User: The target is a bacterial DUF302 domain-containing protein.

Target sequence: MYYQVESGKNFEQAVLDVETAVKNHNFGVLHVHDLGNTLRSKGVEFKEDCKVFEICNPHKASQVLEIDMRLNMALPCRVSVYTENNQTKIGMIEPQKVLSLLSSNNVLNEIAQAVQDEVIKIIEEAK

Starting minibinder sequence: SPEEAERDEILFVQALTDFLIEGPKTIEEAERARRFFRSLTVSDKMQRFANSMVDAWIRLLRAQ

Computed backbone of the complex, before any changes:
């Protein structure tokens, strides 16, 4: 269900390298949410760093939406960079698992698997 | 079942992430989110964390 790796980089370098790896694989970065800073700015004590990338391969997204437009509500993929016990980590919930909650369509499952395989390459490149 | 537990955890994590990104605009939205989290079967640790975040946002909303 979870795919995650440890990175030897500090948090800020890992964030930069995720952004670069996303672009190198022809994915777009739609949003980056700084959850750590958001929590702290609202007065919540939160010691770790955490950024959530929302990324999308526009061709794969188009294929998914041509089959079922309602799936726009489950796109894009989320990749997180975070710290835990002084260790930078990069991870995601497997996109194929997320999509399987919404559809049993075999074509959609194949697309989700292809997306997942590419995002694993992105994560491994950035770690 | 293991499949139902995995489903609930995925739904929980996705909803909690959405909650943390956007935050509720009203106490009623925050309580609706709390009820949704409670409807899912996940670990006690995950339930306590989500509940704490809902409480934190309610405190911020009341301070406004």
């Amino acid at each position: 269900m979870y795919y995650q790796v440890e990175s030897g980089k500090n948090f800020e370098q890992a964030v930069l390298d995720v952004e670069t790896a996303v672009k190198n694989h022809n994915f777009g970065v739609l949003h980056v949410h700084d959850l750590g800073n958001t929590l702290r700015s609202k007065g919540v004590e939160f010691k770790e760093d955490c950024k959530v990338f929302e990324i999308c391969n526009p061709h794969k997204a188009s294929q998914v939406l041509e089959i079922d437009m309602r799936l726009n509500m489950a796109l894009p993929c989320r990749v997180s960079v975070y710290t835990e016990n002084n260790q930078t980590k990069i991870g995601m919930i497997e996109p194929q698992k997320v999509l399987s909650l919404l559809s049993s369509n075999n074509v959609l499952n194949e697309i989700a698997q292809a997306v997942q395989d590419e995002v694993i390459k992105i994560i491994e490149e950035a770690k | 079942s293991p499949e139902e537990a995995e489903r609930d955890e995925i739904l929980f994590v996705q909803a909690l992430t959405d909650f943390l990104i956007e935050g509720p605009k009203t106490i009623e939205e925050a309580e609706r989110a709390r009820r949704f989290f409670r409807s899912l079967t996940v670990s006690d640790k995950m339930q306590r964390f989500a509940n704490s975040m809902v409480d934190a946002w309610i405190r911020l909303l009341r301070a406004q």

Model: Every structure and every effect on binding described here comes from a computer model's assessment of the interface, not from a measurement.

User: What does Met53Val do to the binder?

Model: Met53, in the binder's third helix, rests against target Val44. The change is predicted to improve binding, and this mutant becomes the baseline. Valine only grazes target Leu39 and Val44, but binder Leu20 and Phe49 now reach Leu39, while binder Trp57 shifts from Leu39 to target Thr38. The shorter side chain may let its neighbors settle closer to the target helix.

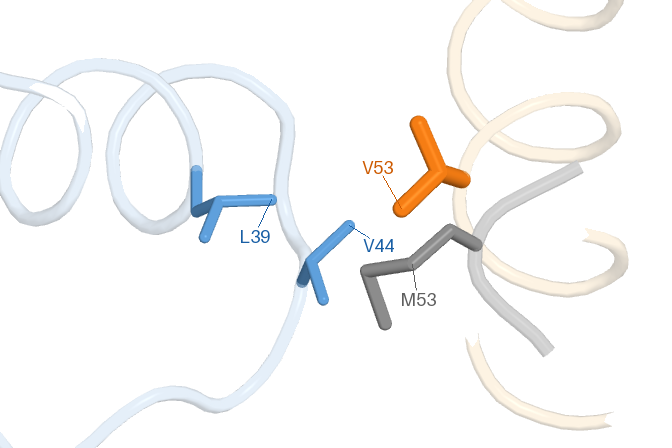
Met53Val near target Leu39 and Val44, with the old side chain in gray, the new one in orange and target residues in blue. Each close-up shows one of several predicted models, with close polar atoms joined by dashes; only those that persist from model to model count as bonds in the text.

User: How about Val13Leu?

Model: Val13, in the binder's first helix, touches Ile93 on a target strand. Predicted affinity falls sharply, so valine stays. The mutant cannot be placed reliably on the target, leaving no new contacts to interpret. Both residues are hydrophobic, which suggests that shape matters here.

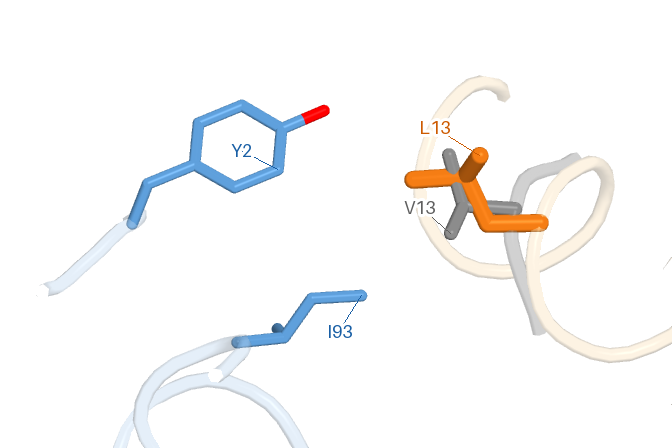
Val13Leu beside target Tyr2 and Ile93.

User: What happens with Glu9Arg?

Model: Binder Glu9, in the first helix, lies against target Met1 and Tyr2 and hydrogen-bonds to Tyr2. Arginine is computed to be highly unfavorable and is not kept. The binding geometry becomes uncertain, perhaps because a long, positive side chain cannot replace the carboxylate as a hydrogen-bond acceptor.

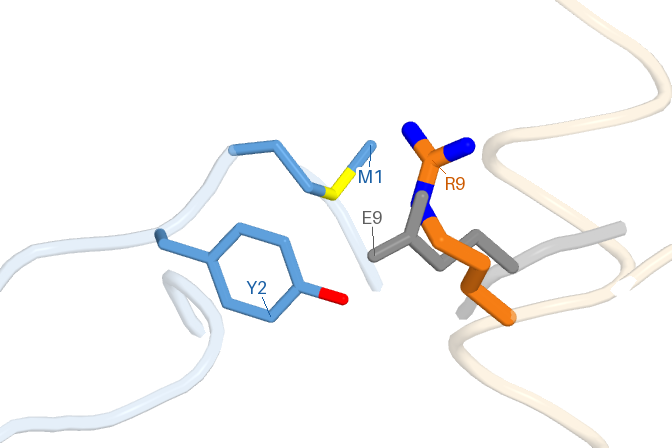
Glu9Arg with target Met1 and Tyr2.

User: And Ile10Trp?

Model: From the first helix, binder Ile10 nestles among target Met1, Ile93 and Leu101. Predicted binding is much weaker with tryptophan, and the baseline stands. No dependable arrangement emerges, though the large indole ring plausibly overfills a hydrophobic spot that suits isoleucine.

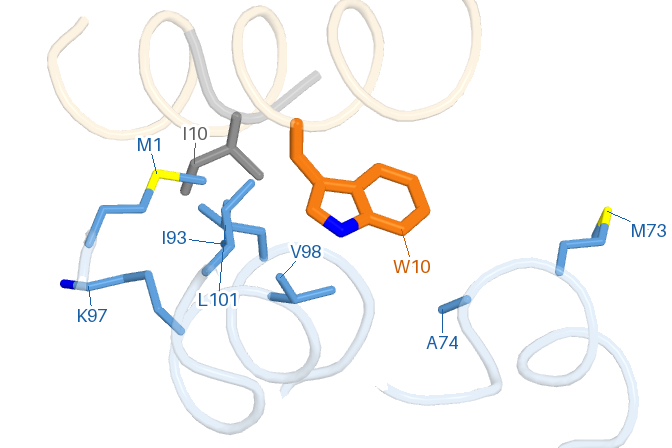
Ile10Trp among target residues including Met1, Ile93, Lys97 and Leu101.

User: What is the effect of Arg7Leu?

Model: Binder Arg7, early in the first helix, leans on target Leu101. The change is predicted to impair binding severely and is dropped. The model is unsure where this mutant sits, and the old contact does not explain the loss, since leucine would seem a natural partner for another leucine.

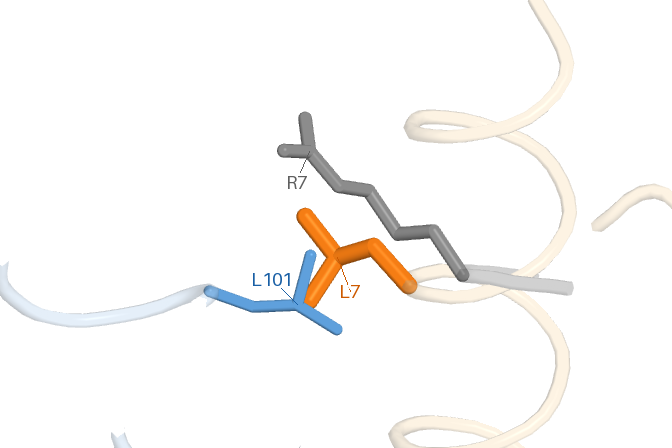
Arg7Leu next to target Leu101.

User: How does Leu20Tyr fare?

Model: Binder Leu20, toward the end of the first helix, meets Leu35 and Leu39 on a target helix. There is a large fall in predicted affinity, so leucine remains. The new contacts are too uncertain to describe. A rigid ring with a polar hydroxyl probably fits poorly against these aliphatic side chains.

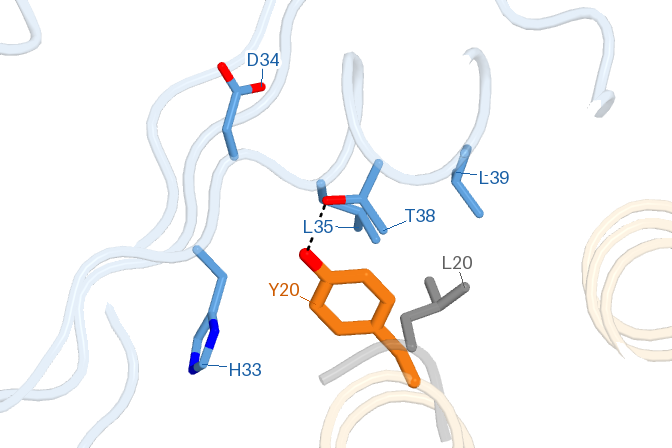
Leu20Tyr with target residues including Leu35, Thr38 and Leu39.

User: What about Glu9Ile?

Model: The baseline still has Glu9 touching target Met1 and hydrogen-bonding to target Tyr2. Isoleucine makes predicted binding far weaker and is set aside. As with arginine, the complex is poorly defined. That both a positive and a hydrophobic replacement cost so much points to the glutamate itself, possibly its hydrogen bond.

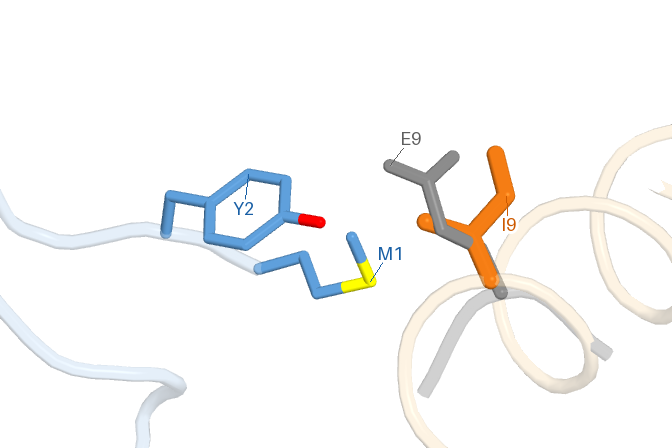
Glu9Ile laid onto the baseline's pose, beside target Met1 and Tyr2.

User: What comes of Trp57Phe?

Model: Binder Trp57, in the third helix, lies along target Thr38 and Lys42. Predicted affinity is about the same, and the baseline keeps tryptophan. Phenylalanine holds on to Lys42 but gives up Thr38, so a smaller aromatic ring appears sufficient.

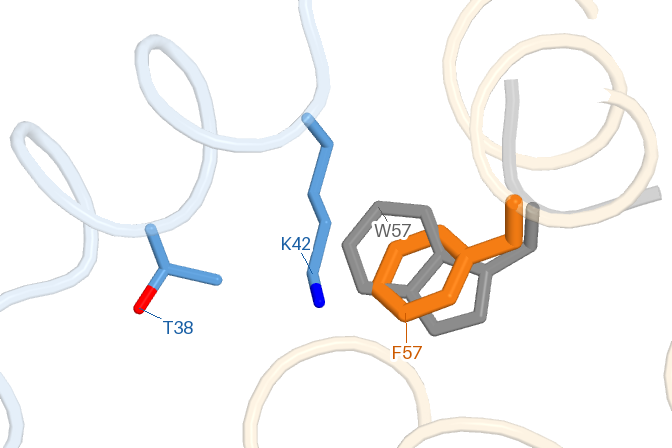
Trp57Phe alongside target Thr38 and Lys42.

User: And Ile21Gln?

Model: Binder Ile21, late in the first helix, contacts His33 on a target strand. Glutamine is computed to be strongly unfavorable, so isoleucine is retained. The mutant has no trustworthy placement. Trading a branched hydrocarbon for a flexible amide may remove useful nonpolar packing against the histidine.

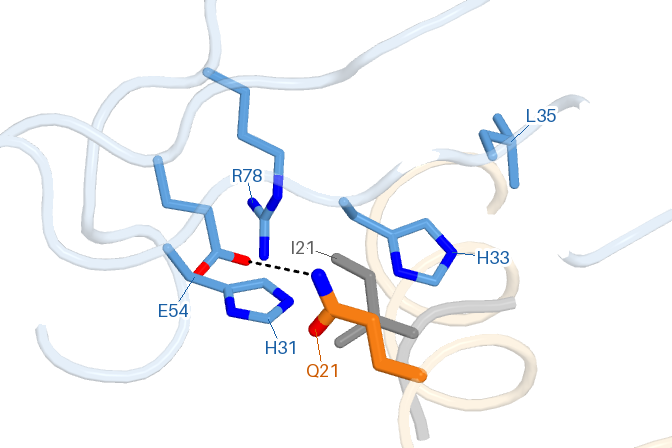
Ile21Gln near target His33, Leu35, Glu54 and Arg78.

User: What does Glu6Asp do?

Model: Binder Glu6, in the first helix, touches target Met1 and forms a salt bridge with target Lys97. The change leaves predicted binding essentially unaltered and is not carried forward. The shorter aspartate still meets Met1 but no longer reaches Lys97, suggesting that this salt bridge contributes little.

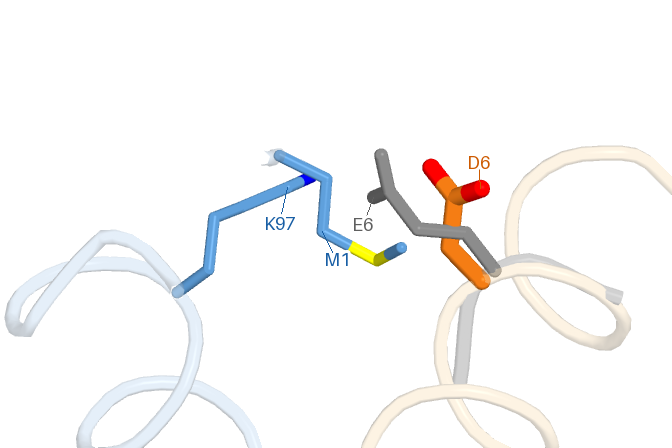
Glu6Asp with target Met1 and Lys97.

User: How about Leu60Glu?

Model: Binder Leu60, in the third helix, sits against target Lys42. Predicted affinity rises, and Leu60Glu joins Met53Val in the baseline. Glutamate preserves the contact with Lys42 and adds a salt bridge to it. The likely advantage is that it complements the lysine's positive tip, whereas leucine offers only a nonpolar surface.

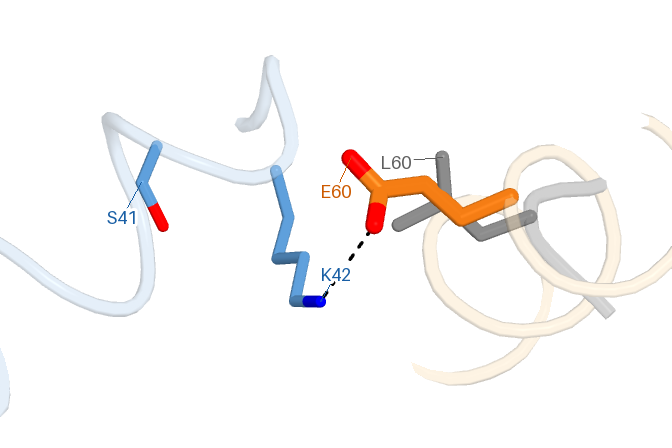
Leu60Glu beside target Ser41 and Lys42.

User: What happens with Ile21Tyr?

Model: Binder Ile21 still rests on target His33. Tyrosine is predicted to impair binding greatly, and the baseline is unchanged. The model settles on no reliable binding mode. Added bulk could be responsible, as could polarity, which tyrosine shares with the glutamine tried here.

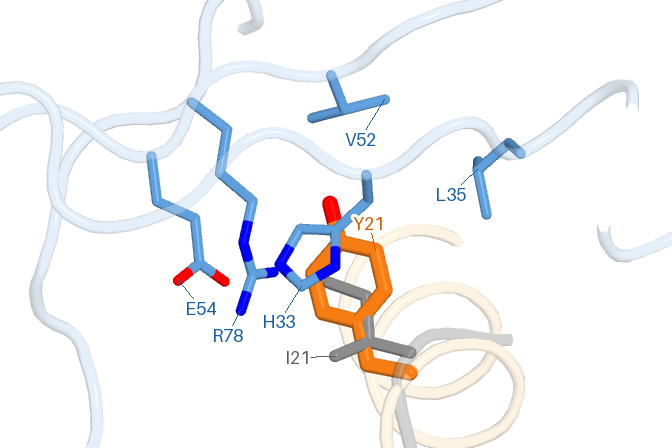
Ile21Tyr amid target His33, Leu35, Val52, Glu54 and Arg78.

User: What comes of Ile10Asn?

Model: Binder Ile10 remains tucked against target Met1, Ile93 and Leu101. Predicted affinity falls steeply, so the baseline keeps isoleucine. Where this mutant sits on the target is unclear. A small, polar amide is probably a poor match for these nonpolar partners, and together with the tryptophan result, this suggests that both size and hydrophobicity matter here.

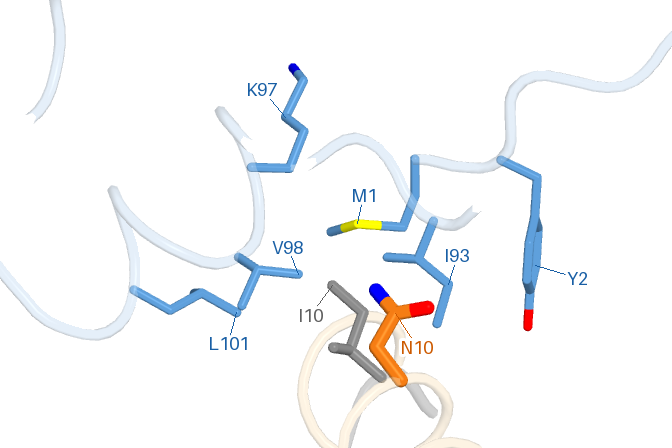
Ile10Asn among target residues including Met1, Ile93, Lys97 and Leu101.

User: And Thr17Phe?

Model: Binder Thr17, in the first helix, touches Arg78 on a target strand. This change is computed to be unfavorable, so threonine stays. The ring keeps Arg78 and also reaches target His33, Leu35, Val52 and Glu54. A wider footprint need not help: phenylalanine may crowd the site or shield Glu54 and Arg78 from water without offering a polar partner.

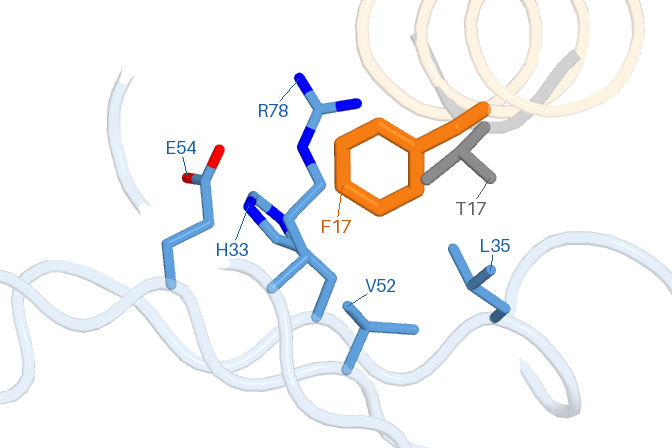
Thr17Phe with target His33, Leu35, Val52, Glu54 and Arg78.

User: What is the effect of Leu20Ile?

Model: Binder Leu20 lies against target Leu35 and Leu39. Predicted binding is stronger with isoleucine, which enters the baseline alongside Val53 and Glu60. It keeps both leucines and adds target Thr38. Elsewhere, binder Ile21 gains target Leu35, binder Val53 gains target Leu39 and binder Ala56 gains target Lys42, while binder Thr17 loses target Arg78. Branching nearer the backbone seems to seat the binder more snugly along the target helix while keeping the patch hydrophobic.

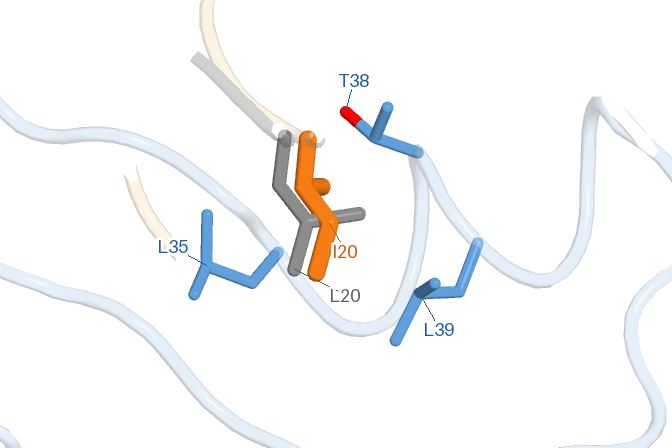
Leu20Ile near target Leu35, Thr38 and Leu39.

User: How does Ile21Phe fare?

Model: Binder Ile21 now touches both His33 and Leu35 of the target. Predicted affinity falls, and the change is not adopted. Phenylalanine keeps those partners and adds target Val52, and binder Thr17 regains target Arg78. However, binder Ile20 loses Leu35 and binder Val53 loses target Leu39, so the ring may make room for itself at the expense of neighboring packing.

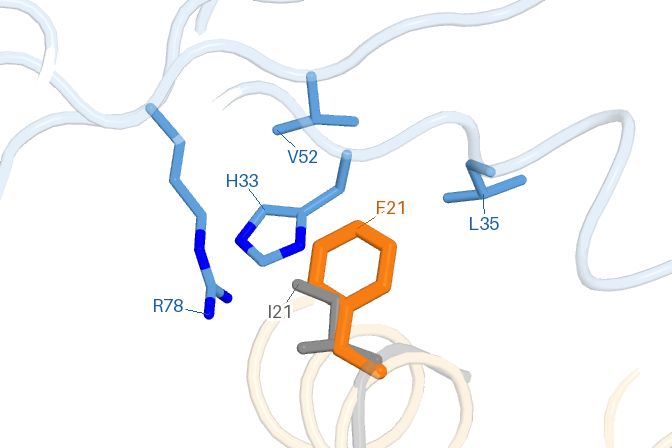
Ile21Phe beside target His33, Leu35, Val52 and Arg78.

User: What about Val53Trp?

Model: Binder Val53 is in contact with target Leu39. Tryptophan is computed to be very unfavorable, so valine remains. The indole spans target Leu39, Lys42 and Val44, but binder Phe49, Ala56 and Trp57 part from target Phe46, Lys42 and Thr38, respectively. Bulk here probably props the third helix away, consistent with the predicted preference for valine over methionine.

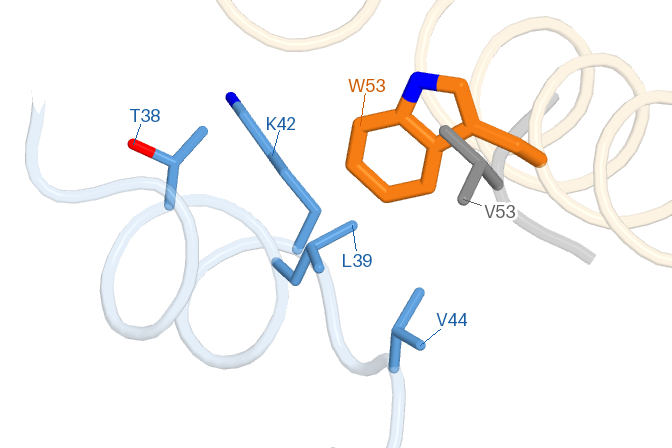
Val53Trp with target Thr38, Leu39, Lys42 and Val44.

User: What does Ser52Arg do?

Model: Binder Ser52, in the third helix, only brushes Val44 in a target loop. Predicted affinity holds roughly steady, and the baseline keeps serine. Arginine makes the same glancing contact, so this position probably lies at the rim, with room for a longer side chain.

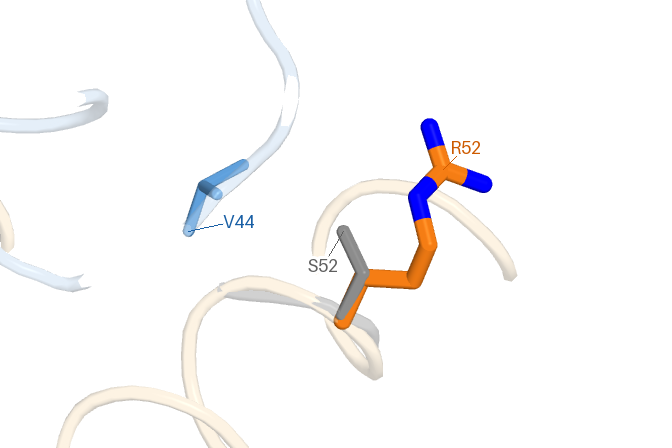
Ser52Arg next to target Val44.

User: And Val13Tyr?

Model: Binder Val13 still sits against target Ile93. Tyrosine is predicted to impair binding and is left out. It merely skims target Tyr2 and Ile93, and binder Glu9 loses its packing against Tyr2. Compact valine seems to fit best, although size alone cannot be the reason, since the smaller leucine shows a larger predicted loss against its own baseline.

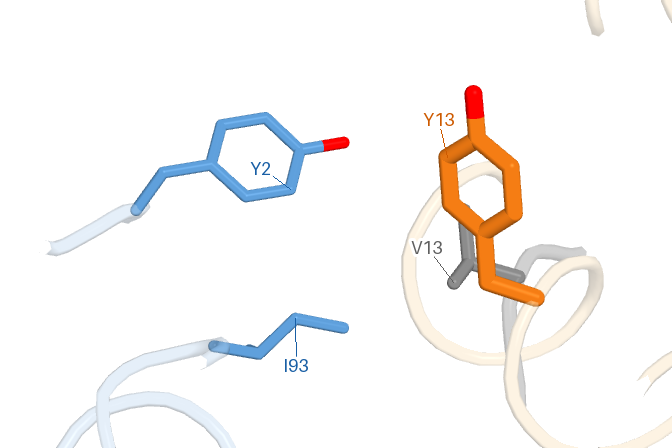
Val13Tyr near target Tyr2 and Ile93.

User: Which design is best overall?

Model: It carries Leu20Ile, Met53Val and Leu60Glu. Its predicted binding is far stronger than that of the starting design, and its interface is modelled with confidence.

Final sequence: SPEEAERDEILFVQALTDFIIEGPKTIEEAERARRFFRSLTVSDKMQRFANSVVDAWIRELRAQ

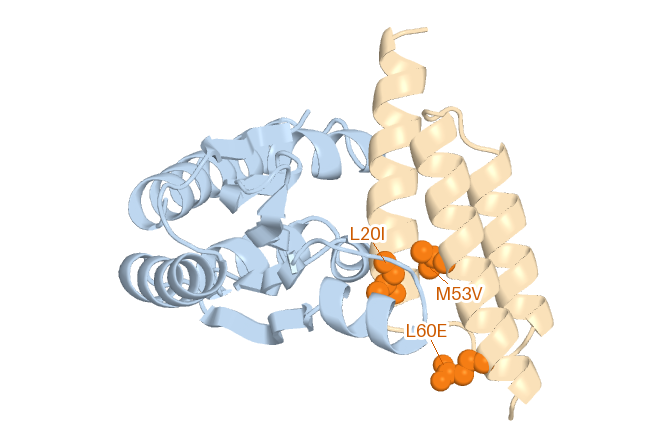
The whole final complex, with the target in pale blue, the binder in pale orange and the side chains that differ from the start as orange spheres.

User: What does this target want from a binder?

Model: The predictions favor compact, branched hydrophobic side chains at the heart of the interface. On the binder's first helix, Ile10 and Val13 cover target Ile93, while Arg7, Ile10 and Leu11 gather around target Leu101. Farther along, binder Ile20 fits target Leu35, Thr38 and Leu39, and binder Ile21 fits target His33 and Leu35. On the third helix, a small Val53 shares target Leu39 with binder Phe49 and Trp57, and phenylalanine serves about equally well at position 57.

Among polar residues, they favor binder Glu9, possibly for its hydrogen bond to target Tyr2, binder Glu60 opposite target Lys42, and keeping binder Arg7, though its contacts do not say why. Binder Asp18 forms a salt bridge with target Arg78, but no mutant tests its value. Binder position 6 tolerates aspartate, and position 52 tolerates arginine.

The predictions argue against the aromatic rings tried at binder positions 10, 13, 17, 20, 21 and 53, even where they reach more of the target. They also disfavor polar amides at 10 and 21, leucine at 7 or 13, and arginine or isoleucine at 9.